An antibody Fv against a FeoA-like domain from Marispirochaeta

The starting design was an antibody Fv, made of heavy-chain (HC) and light-chain (LC) variable domains, set against a ferrous iron transporter FeoA-like domain-containing protein from Marispirochaeta. Every structure and outcome here was computed, and none comes from a binding measurement.

Target sequence: MESGINHPDHQLISLADVPPGAEVRIRSLRGGRGMRQRLLDLGVVPGEKIRVIRGGRGMPHVLMVKTSKIMLGHGIVRHILVSLSSSEDPPEEQN

Starting design: VH: QVQLQESGPGLVAPSQSLSITCTVSGFSLTDHNVNWVRQPPGKGLEWLGMIKKSGSTYYNSALKSRLSISKDNSKSQVFLKMNSLHTDDTARYYCARTTNRIMSYWGQGTTVTVSS VL: DIVLTQSPASLSASVGETVTITCRASGNLENYLAWYQQKQGKSPQLLVYYGRFLADGVPSRFSGSGSGTQYSLKINSLQPDDFGSYYCQHSGSKSWTFGGGTKLEIK

Predicted starting complex, target first:
Amino acid sequence: MESGINHPDHQLISLADVPPGAEVRIRSLRGGRGMRQRLLDLGVVPGEKIRVIRGGRGMPHVLMVKTSKIMLGHGIVRHILVSLSSSEDPPEEQN
Amino acid sequence: QVQLQESGPGLVAPSQSLSITCTVSGFSLTDHNVNWVRQPPGKGLEWLGMIKKSGSTYYNSALKSRLSISKDNSKSQVFLKMNSLHTDDTARYYCARTTNRIMSYWGQGTTVTVSS
Amino acid sequence: DIVLTQSPASLSASVGETVTITCRASGNLENYLAWYQQKQGKSPQLLVYYGRFLADGVPSRFSGSGSGTQYSLKINSLQPDDFGSYYCQHSGSKSWTFGGGTKLEIK
């Protein structure tokens, strides 16, 4: 039926693997209750759109969440599952 | 369902201009970027340019002087214009929707032949 | 502008073999590298995005790898349906480019 259409919009990937400049939607937060609550307090919540400003494998990530930049270590970002958003190509001023 | 469909002139004479329309459905041009790609017969894919949801345009540097991309959001149409055609511009022309720099939805393409 | 050098330009292989196609870049791609399959007479179809993720519906015998300036597409246990052309593609912030392509013919 739709098996011949190759579209990544529905796929979940770790935020740790998202290149700088991509804008993604948070789908789930893995990890213990304390880490999830801390992420929620920072605005990292399921359904929220975020943009990766800086990052790389094994490196801290700088995220834009609403109007604030936050930095998360690799040990945290690898527990954040995201999906790609069809409406969010990165802004042009990103390097 | 996301769809893109290219419509073009088929046959065009050298030195004239080419106009191709990409009609889209299943998404809004205010939410997504669109790219243009061509493929000469028996050859590889060549990126021509893109128009972003904002309306900003970027072009293949080798072709920039001859290309213009525009859109009409209310008609769900993206337009490619290429001036000063050569026989080397004979190709199949595609439009594609982009998600986070990924071209995942392609039109079927339309063939343009540039011949005397 | 980034230049992508794809190799080999063509190759023939038998069903069941494993093949690898490489894409070398003139500069760091930051994993904005995709692989497309194009069967004769058809539009290109996405296989791999961000260097290593399979698009939905792509068989697991395909895999992407690499980083920086060198990327590879591997096809395990080649099937008759796999013949056609393969392209790598870089998505820069303002300029995009394709590799020269690899034509895969089944013996």

Numbering runs sequentially along each chain rather than following an antibody scheme. Binder residues carry HC or LC, and unprefixed residues belong to the target.

The Fv sat mostly on target loops. CDR-H3 reached His7, Pro8, Asp9, Ala22, Glu23, Ser85 and Asp89, with HC Arg97 salt-bridged to Asp9. CDR-L2 and the neighbouring framework covered Asn6, Pro8, Gln11, Ile13, Asp17, Pro19 and Leu84, while CDR-L1 met Pro19, Pro20 and Ala22. Each candidate was compared with the parent, meaning the best design up to that point.

1. HC Arg101Thr changed a CDR-H3 residue whose backbone hydrogen-bonded to Asp89. The candidate was predicted to bind far worse and was dropped. No reliable binding arrangement emerged. Threonine could offer the same backbone bond, so the loss may reflect arginine's charge near an acidic stretch, or its influence on loop shape.

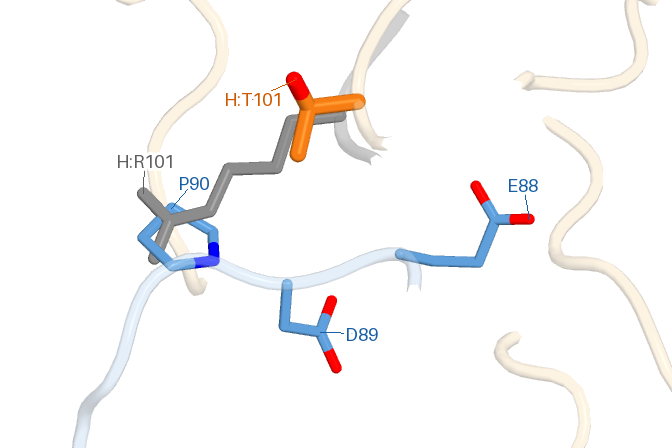
HC Arg101Thr near Glu88, Asp89 and Pro90, with the old side chain gray, the new one orange and target residues blue. Dashes in these pictures mark polar contacts in a single prediction; the text follows the consensus of the predictions, so the two can differ.

2. HC Tyr105Phe removed the hydroxyl from a CDR-H3 ring that rested against His7. Predicted affinity was about the same, and the parent stayed. Phenylalanine still met His7, suggesting that the hydroxyl added little.

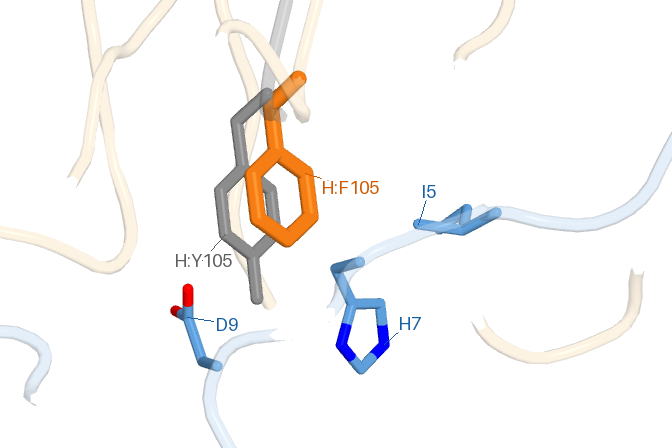
HC Tyr105Phe with Ile5, His7 and Asp9.

3. LC Arg52Lys altered a CDR-L2 residue that formed a salt bridge with Asp17 but also lay near the positively charged Arg57. This swap was expected to enhance affinity, and the candidate became the parent. Lysine kept the bridge without the close approach to Arg57 in this model, which may have eased repulsion.

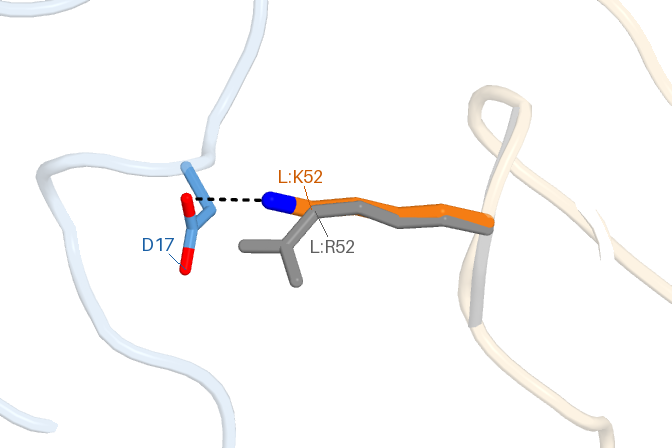
LC Arg52Lys with Asp17.

4. HC Lys53Arg was paired with HC Tyr105Phe. The CDR-H2 lysine had grazed Ser87 and Glu88; the tyrosine, in the current parent, lay against His7 and hydrogen-bonded to Asp9. No real change in affinity was predicted, so neither swap was kept. Arginine brushed Glu23, Ser87 and Asp89 through Pro91 without settling firmly. Phenylalanine held His7 but lacked the Asp9 bond, and HC His32 no longer leaned on Ser86.

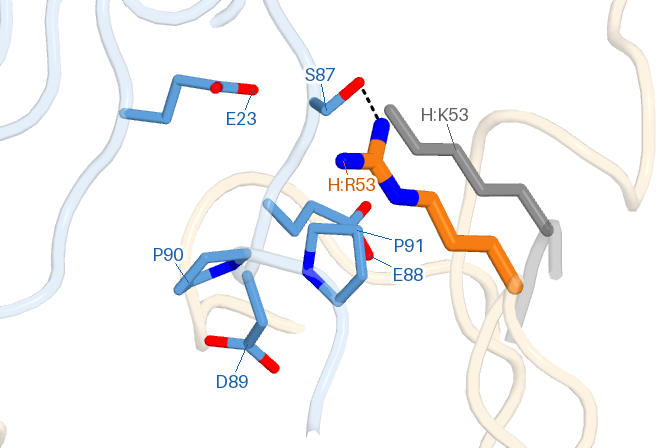
HC Lys53Arg among Glu23, Ser87, Glu88, Asp89, Pro90 and Pro91.

5. LC Tyr32Asp replaced a CDR-L1 tyrosine that covered Pro19 and Pro20 and hydrogen-bonded to the backbone of Pro20 and Ala22. A large reduction in affinity was expected, and the swap was discarded. The complex could not be modelled with confidence. Aromatic rings stack well on prolines, whereas a short, charged aspartate probably could neither cover them nor reach the backbone.

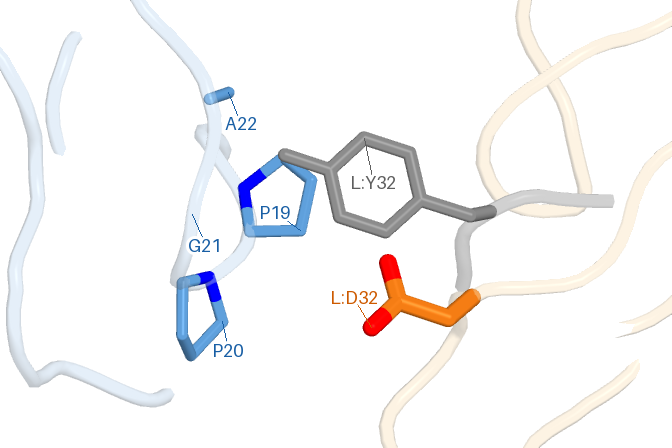
LC Tyr32Asp beside Pro19, Pro20, Gly21 and Ala22.

6. HC His32Tyr enlarged a CDR-H1 residue that leaned on Ser86 and hydrogen-bonded to its backbone. The candidate was predicted to bind about as well as the parent, which was retained. Tyrosine only skimmed Ser86, so the histidine's contacts seemed dispensable.

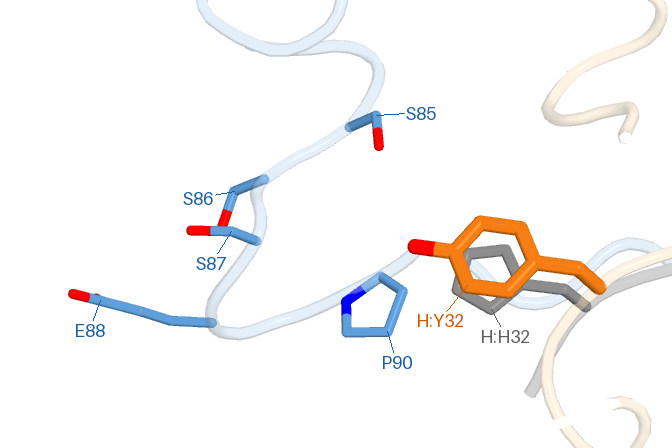
HC His32Tyr near Ser85, Ser86, Ser87 and Glu88.

7. HC Asp31Ser came with LC Asp56Glu. The first aspartate, in CDR-H1, had lightly touched Ser86 through Glu88; the second, in CDR-L2, sat against Gln11 and bonded to it through its own backbone. Expected affinity hardly moved, and the parent stood. The serine's backbone hydrogen-bonded to Ser87, while HC His32 slipped off Ser86. Glutamate preserved the Gln11 contacts, as suits a bond that needs no particular side chain.

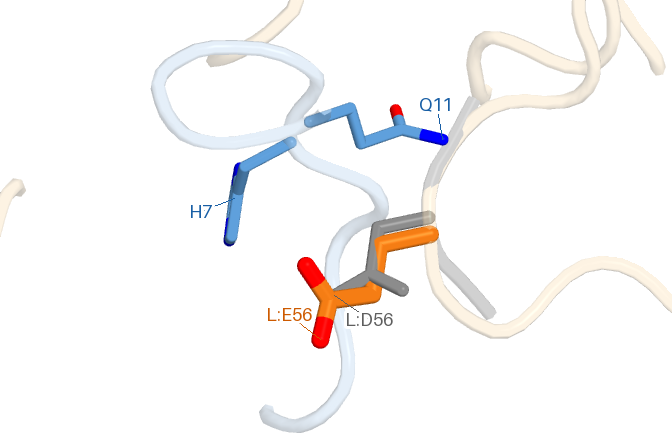
LC Asp56Glu with His7 and Gln11.

8. HC Thr98Glu and HC Tyr105Ile both fell in CDR-H3, where the threonine had no lasting target contact and the tyrosine engaged His7 and Asp9. The pair was predicted to leave binding roughly unchanged and was not adopted. Glutamate grazed Ser87, and isoleucine grazed Ile5. HC Thr99 gained contact with Ser86 as HC His32 lost it, and LC Leu46 and LC Ala55 let go of Asn6. A ring at HC 105 appeared optional, at least in this pairing.

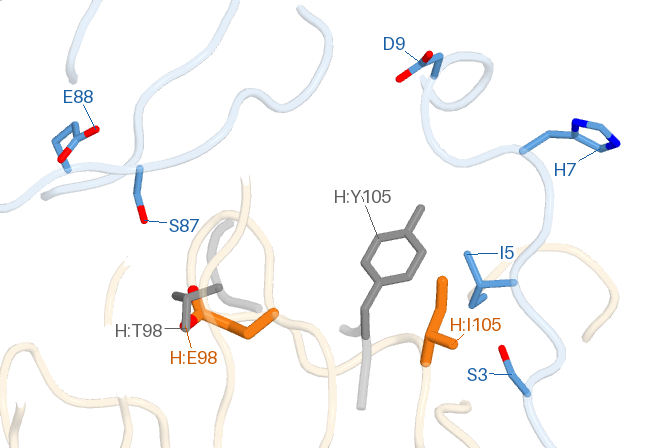
HC Tyr105Ile and HC Thr98Glu with Ile5, His7, Asp9, Ser87 and Glu88.

9. HC Asn100His changed the CDR-H3 residue that nestled against Ala22 and hydrogen-bonded to the Glu23 backbone. Predicted binding was far worse, and the asparagine stayed. No dependable placement on the target was found. A small amide suits the exposed edge of a strand, and the bulkier imidazole may have been unable to match its geometry.

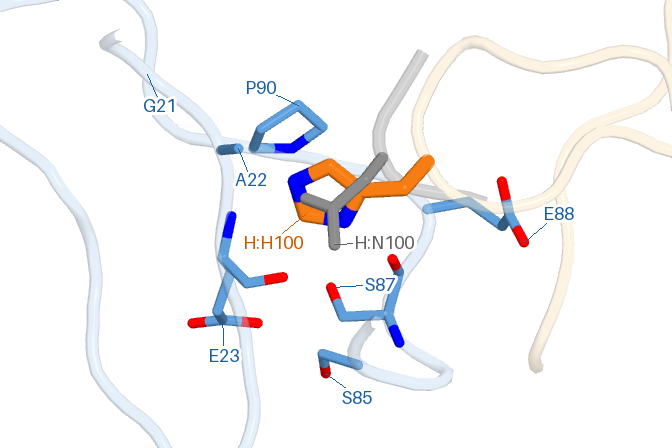
HC Asn100His near Gly21, Ala22, Glu23 and Ser85.

10. HC Asn33Arg was combined with LC Tyr50Ile. The CDR-H1 asparagine had just reached Glu88 and Asp89, and the CDR-L2 tyrosine spanned Ile13, Pro19 and Leu84. Together the swaps were expected to reduce affinity, and both were set aside. The arginine's backbone bonded to Asp89, but isoleucine kept only Pro19 and Leu84, the Fv shifted, and HC Arg97 lost its salt bridge to Asp9. Those losses may explain the result, though either swap could have caused the shift.

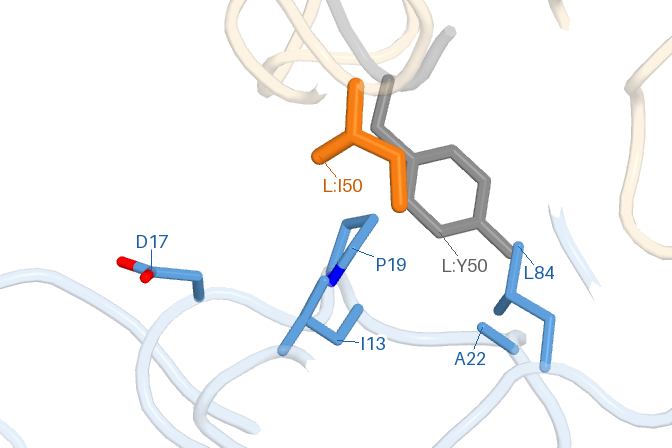
LC Tyr50Ile with Ile13, Asp17, Pro19, Ala22 and Leu84.

11. LC Phe53Ile exchanged a CDR-L2 ring lying on Ile13 and Asp17 for a branched aliphatic side chain. The candidate was predicted to bind better and took over as parent. Isoleucine touched the same residues, so the contacts alone did not explain the gain; a more compact hydrophobe may simply have fitted more comfortably.

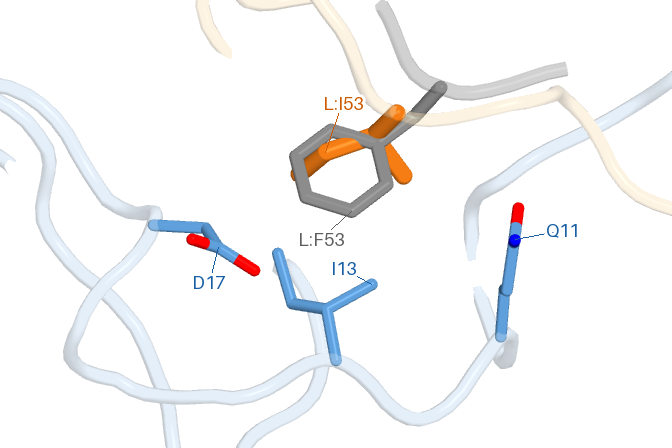
LC Phe53Ile with Gln11, Ile13 and Asp17.

12. LC Lys52Arg reversed the earlier swap. In this parent, the lysine rested on Asp17 and salt-bridged to it, while also lying near Arg57. Affinity was expected to be about the same, and lysine was retained. Arginine lost the bridge and settled against Arg57 despite their like charges. Lysine's earlier advantage therefore seemed to depend on context, and relief of repulsion was at best a partial explanation.

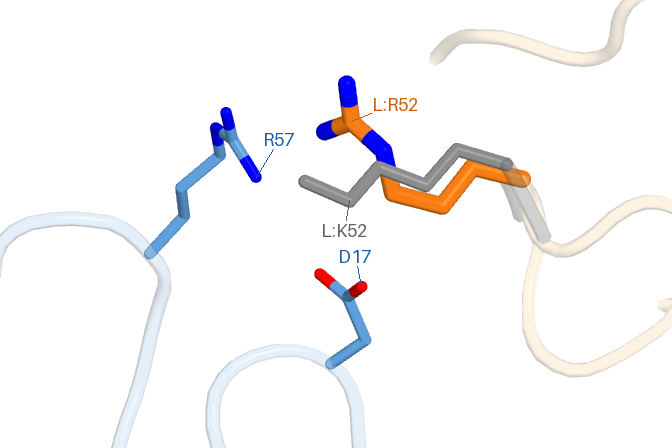
LC Lys52Arg with Asp17 and Arg57.

13. HC Thr99Ile accompanied LC Ala55Val. In the parent, the CDR-H3 threonine hydrogen-bonded to Asp9 and touched Leu84, while the CDR-L2 alanine lay against Asn6. The pair was expected to enhance affinity, and this candidate became the parent. Isoleucine gave up the Asp9 bond and pressed on Leu84 and Ser85, and valine reached Ile5 and His7. The Fv shifted, adding hydrogen bonds from HC Ser104 to His7 and LC Asp56 to Gln11, and bringing LC Val58 onto Ile5. Fuller hydrophobic contact plausibly helped, but neither swap could be credited alone.

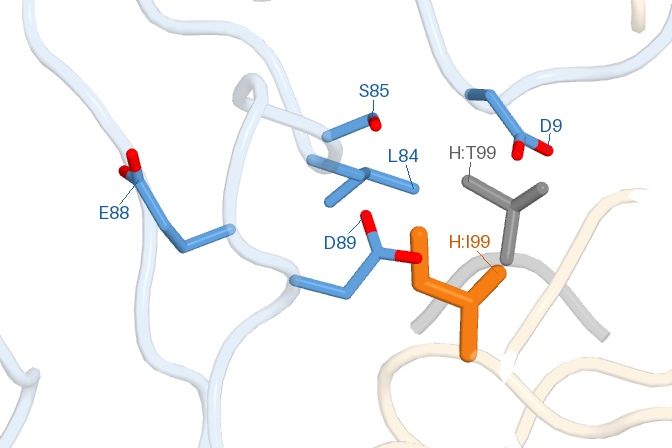
HC Thr99Ile with Asp9, Leu84, Ser85, Glu88 and Asp89.

14. HC His32Tyr was tried again, now that the histidine made no persistent contact with the target. Predicted binding stayed level, and the parent was kept. Tyrosine lay against Ser86 and hydrogen-bonded to it, while LC Val58 parted from Ile5. Once more, contact with Ser86 seemed to matter little.

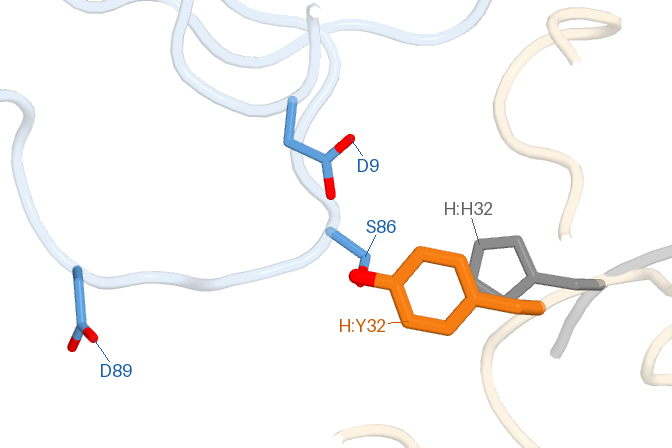
HC His32Tyr with Asp9, Ser86 and Asp89.

15. HC Tyr105Trp and LC Tyr50Leu replaced tyrosines resting on His7 and Pro19, respectively. This candidate was predicted to bind far worse and was rejected. Tryptophan touched His7 and Asp9, leucine still met Pro19, and LC Val55 lost His7. Such modest changes did not account for so large a drop. Crowding by tryptophan or loss of the ring over Pro19 could have contributed.

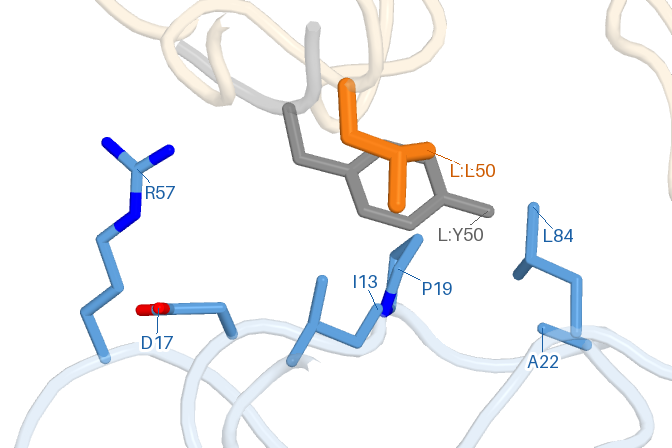
LC Tyr50Leu with Ile13, Asp17, Pro19, Ala22 and Leu84.

16. HC Ile99Ser was joined by LC Tyr49Ser. The isoleucine had contacted Leu84 and Ser85; the framework tyrosine had spanned Pro8, Gln11 and Leu84 and hydrogen-bonded to Gln11. The swaps were expected to reduce affinity sharply, and neither was carried forward. The model gave no trustworthy complex. Small polar serines probably left Leu84 uncovered from both sides, although their separate effects were unknown.

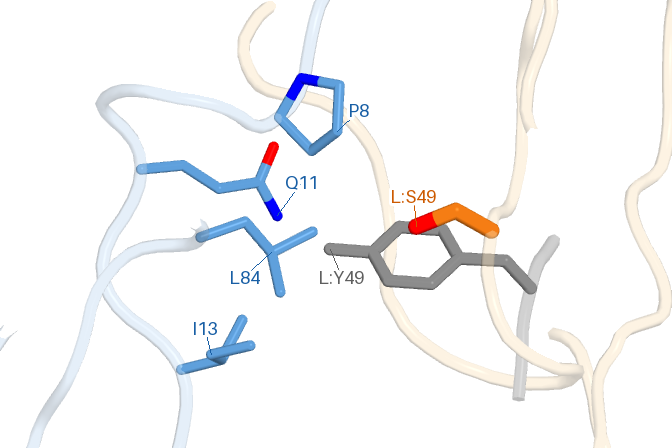
LC Tyr49Ser with Pro8, Gln11, Ile13 and Leu84.

17. LC Asn31Asp and LC Tyr32Pro altered neighbours in CDR-L1. The asparagine had no regular partner, while the tyrosine covered Pro19 and bonded to the Pro20 backbone. Worse binding was predicted, leaving the parent in place. Aspartate also found no partner, and proline merely brushed Pro19. The Fv moved, bringing HC Lys53 onto Glu88 and taking LC Val58 off Ile5. Losing the tyrosine was the likelier cause, given the earlier result with LC Tyr32Asp alone.

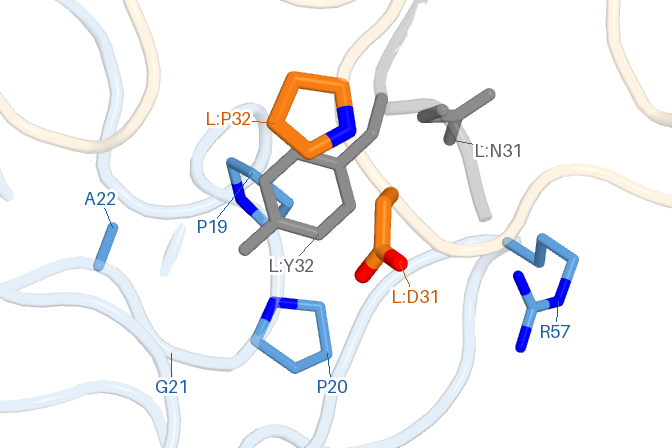
LC Tyr32Pro and LC Asn31Asp near Pro19, Pro20, Gly21, Ala22 and Arg57.

18. HC Lys52Arg, at a CDR-H2 position with no sustained target contact, was tested with LC Tyr50Ile, where the ring lay on Pro19. The combination was expected to reduce affinity and was not kept. Arginine made no steady contact either, and isoleucine still met Pro19. The HC Asp31 backbone gained a bond to Ser86, but HC Ser104 lost its backbone bond to His7, LC Ile53 left Asp17, and LC Val55 left His7. Every candidate lacking LC Tyr50 had fared worse, which implicated the ring, though it was never changed alone.

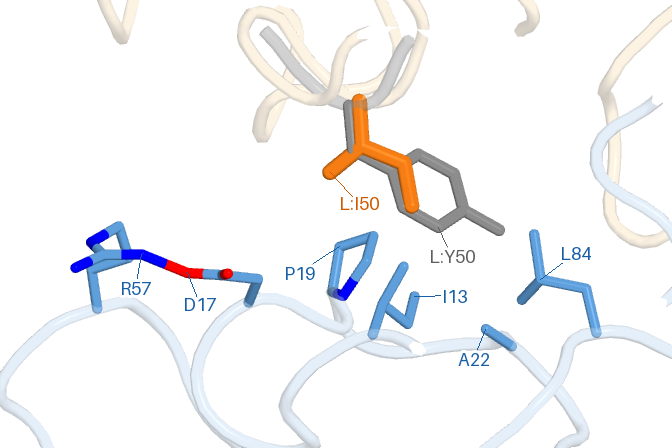
LC Tyr50Ile with Ile13, Asp17, Pro19, Ala22, Arg57 and Leu84.

The best design overall was candidate 13, carrying HC Thr99Ile, LC Arg52Lys, LC Phe53Ile and LC Ala55Val. It was predicted to bind far better than the starting design, with a confidently modelled interface.

Final design: VH: QVQLQESGPGLVAPSQSLSITCTVSGFSLTDHNVNWVRQPPGKGLEWLGMIKKSGSTYYNSALKSRLSISKDNSKSQVFLKMNSLHTDDTARYYCARTINRIMSYWGQGTTVTVSS VL: DIVLTQSPASLSASVGETVTITCRASGNLENYLAWYQQKQGKSPQLLVYYGKILVDGVPSRFSGSGSGTQYSLKINSLQPDDFGSYYCQHSGSKSWTFGGGTKLEIK

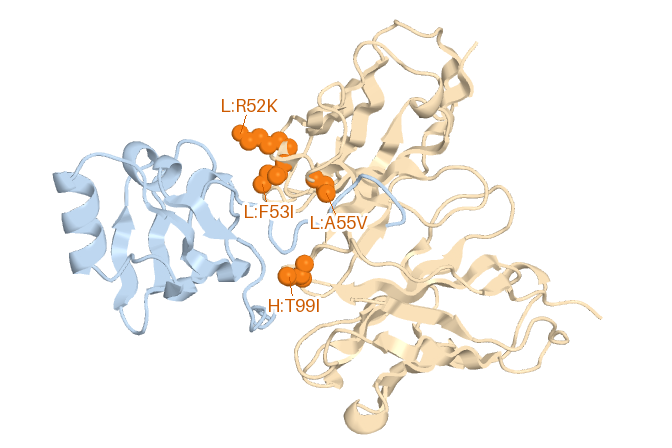
The whole final complex, with the target pale blue, the binder pale orange and side chains that differ from the start as orange spheres.

For this target, the predictions favored tyrosines over the proline-rich surface: LC Tyr32 on Pro19 and bonded to the Pro20 backbone, and probably LC Tyr50 on Pro19 and LC Tyr49 across Pro8, Gln11 and Leu84. They favored compact hydrophobes alongside these, with LC Ile53 on Ile13 and, as a pair, HC Ile99 on Leu84 and LC Val55 on Ile5 and His7. The polar positions called for a small amide at HC Asn100 against the Glu23 backbone, and for arginine over threonine at HC 101, although that residue had no steady contact in the final model. Salt bridges from HC Arg97 to Asp9 and LC Lys52 to Asp17 completed the interface, the first never varied and the second only sometimes preferring lysine to arginine.

The predictions argued against replacing those LC tyrosines with small polar or aliphatic residues, and against histidine at HC 100. HC 105 tolerated phenylalanine and, in one pairing, isoleucine, while tryptophan remained suspect. Extra CDR-H1 and CDR-H2 contacts with the stretch from Ser86 to Pro91 brought no predicted gain.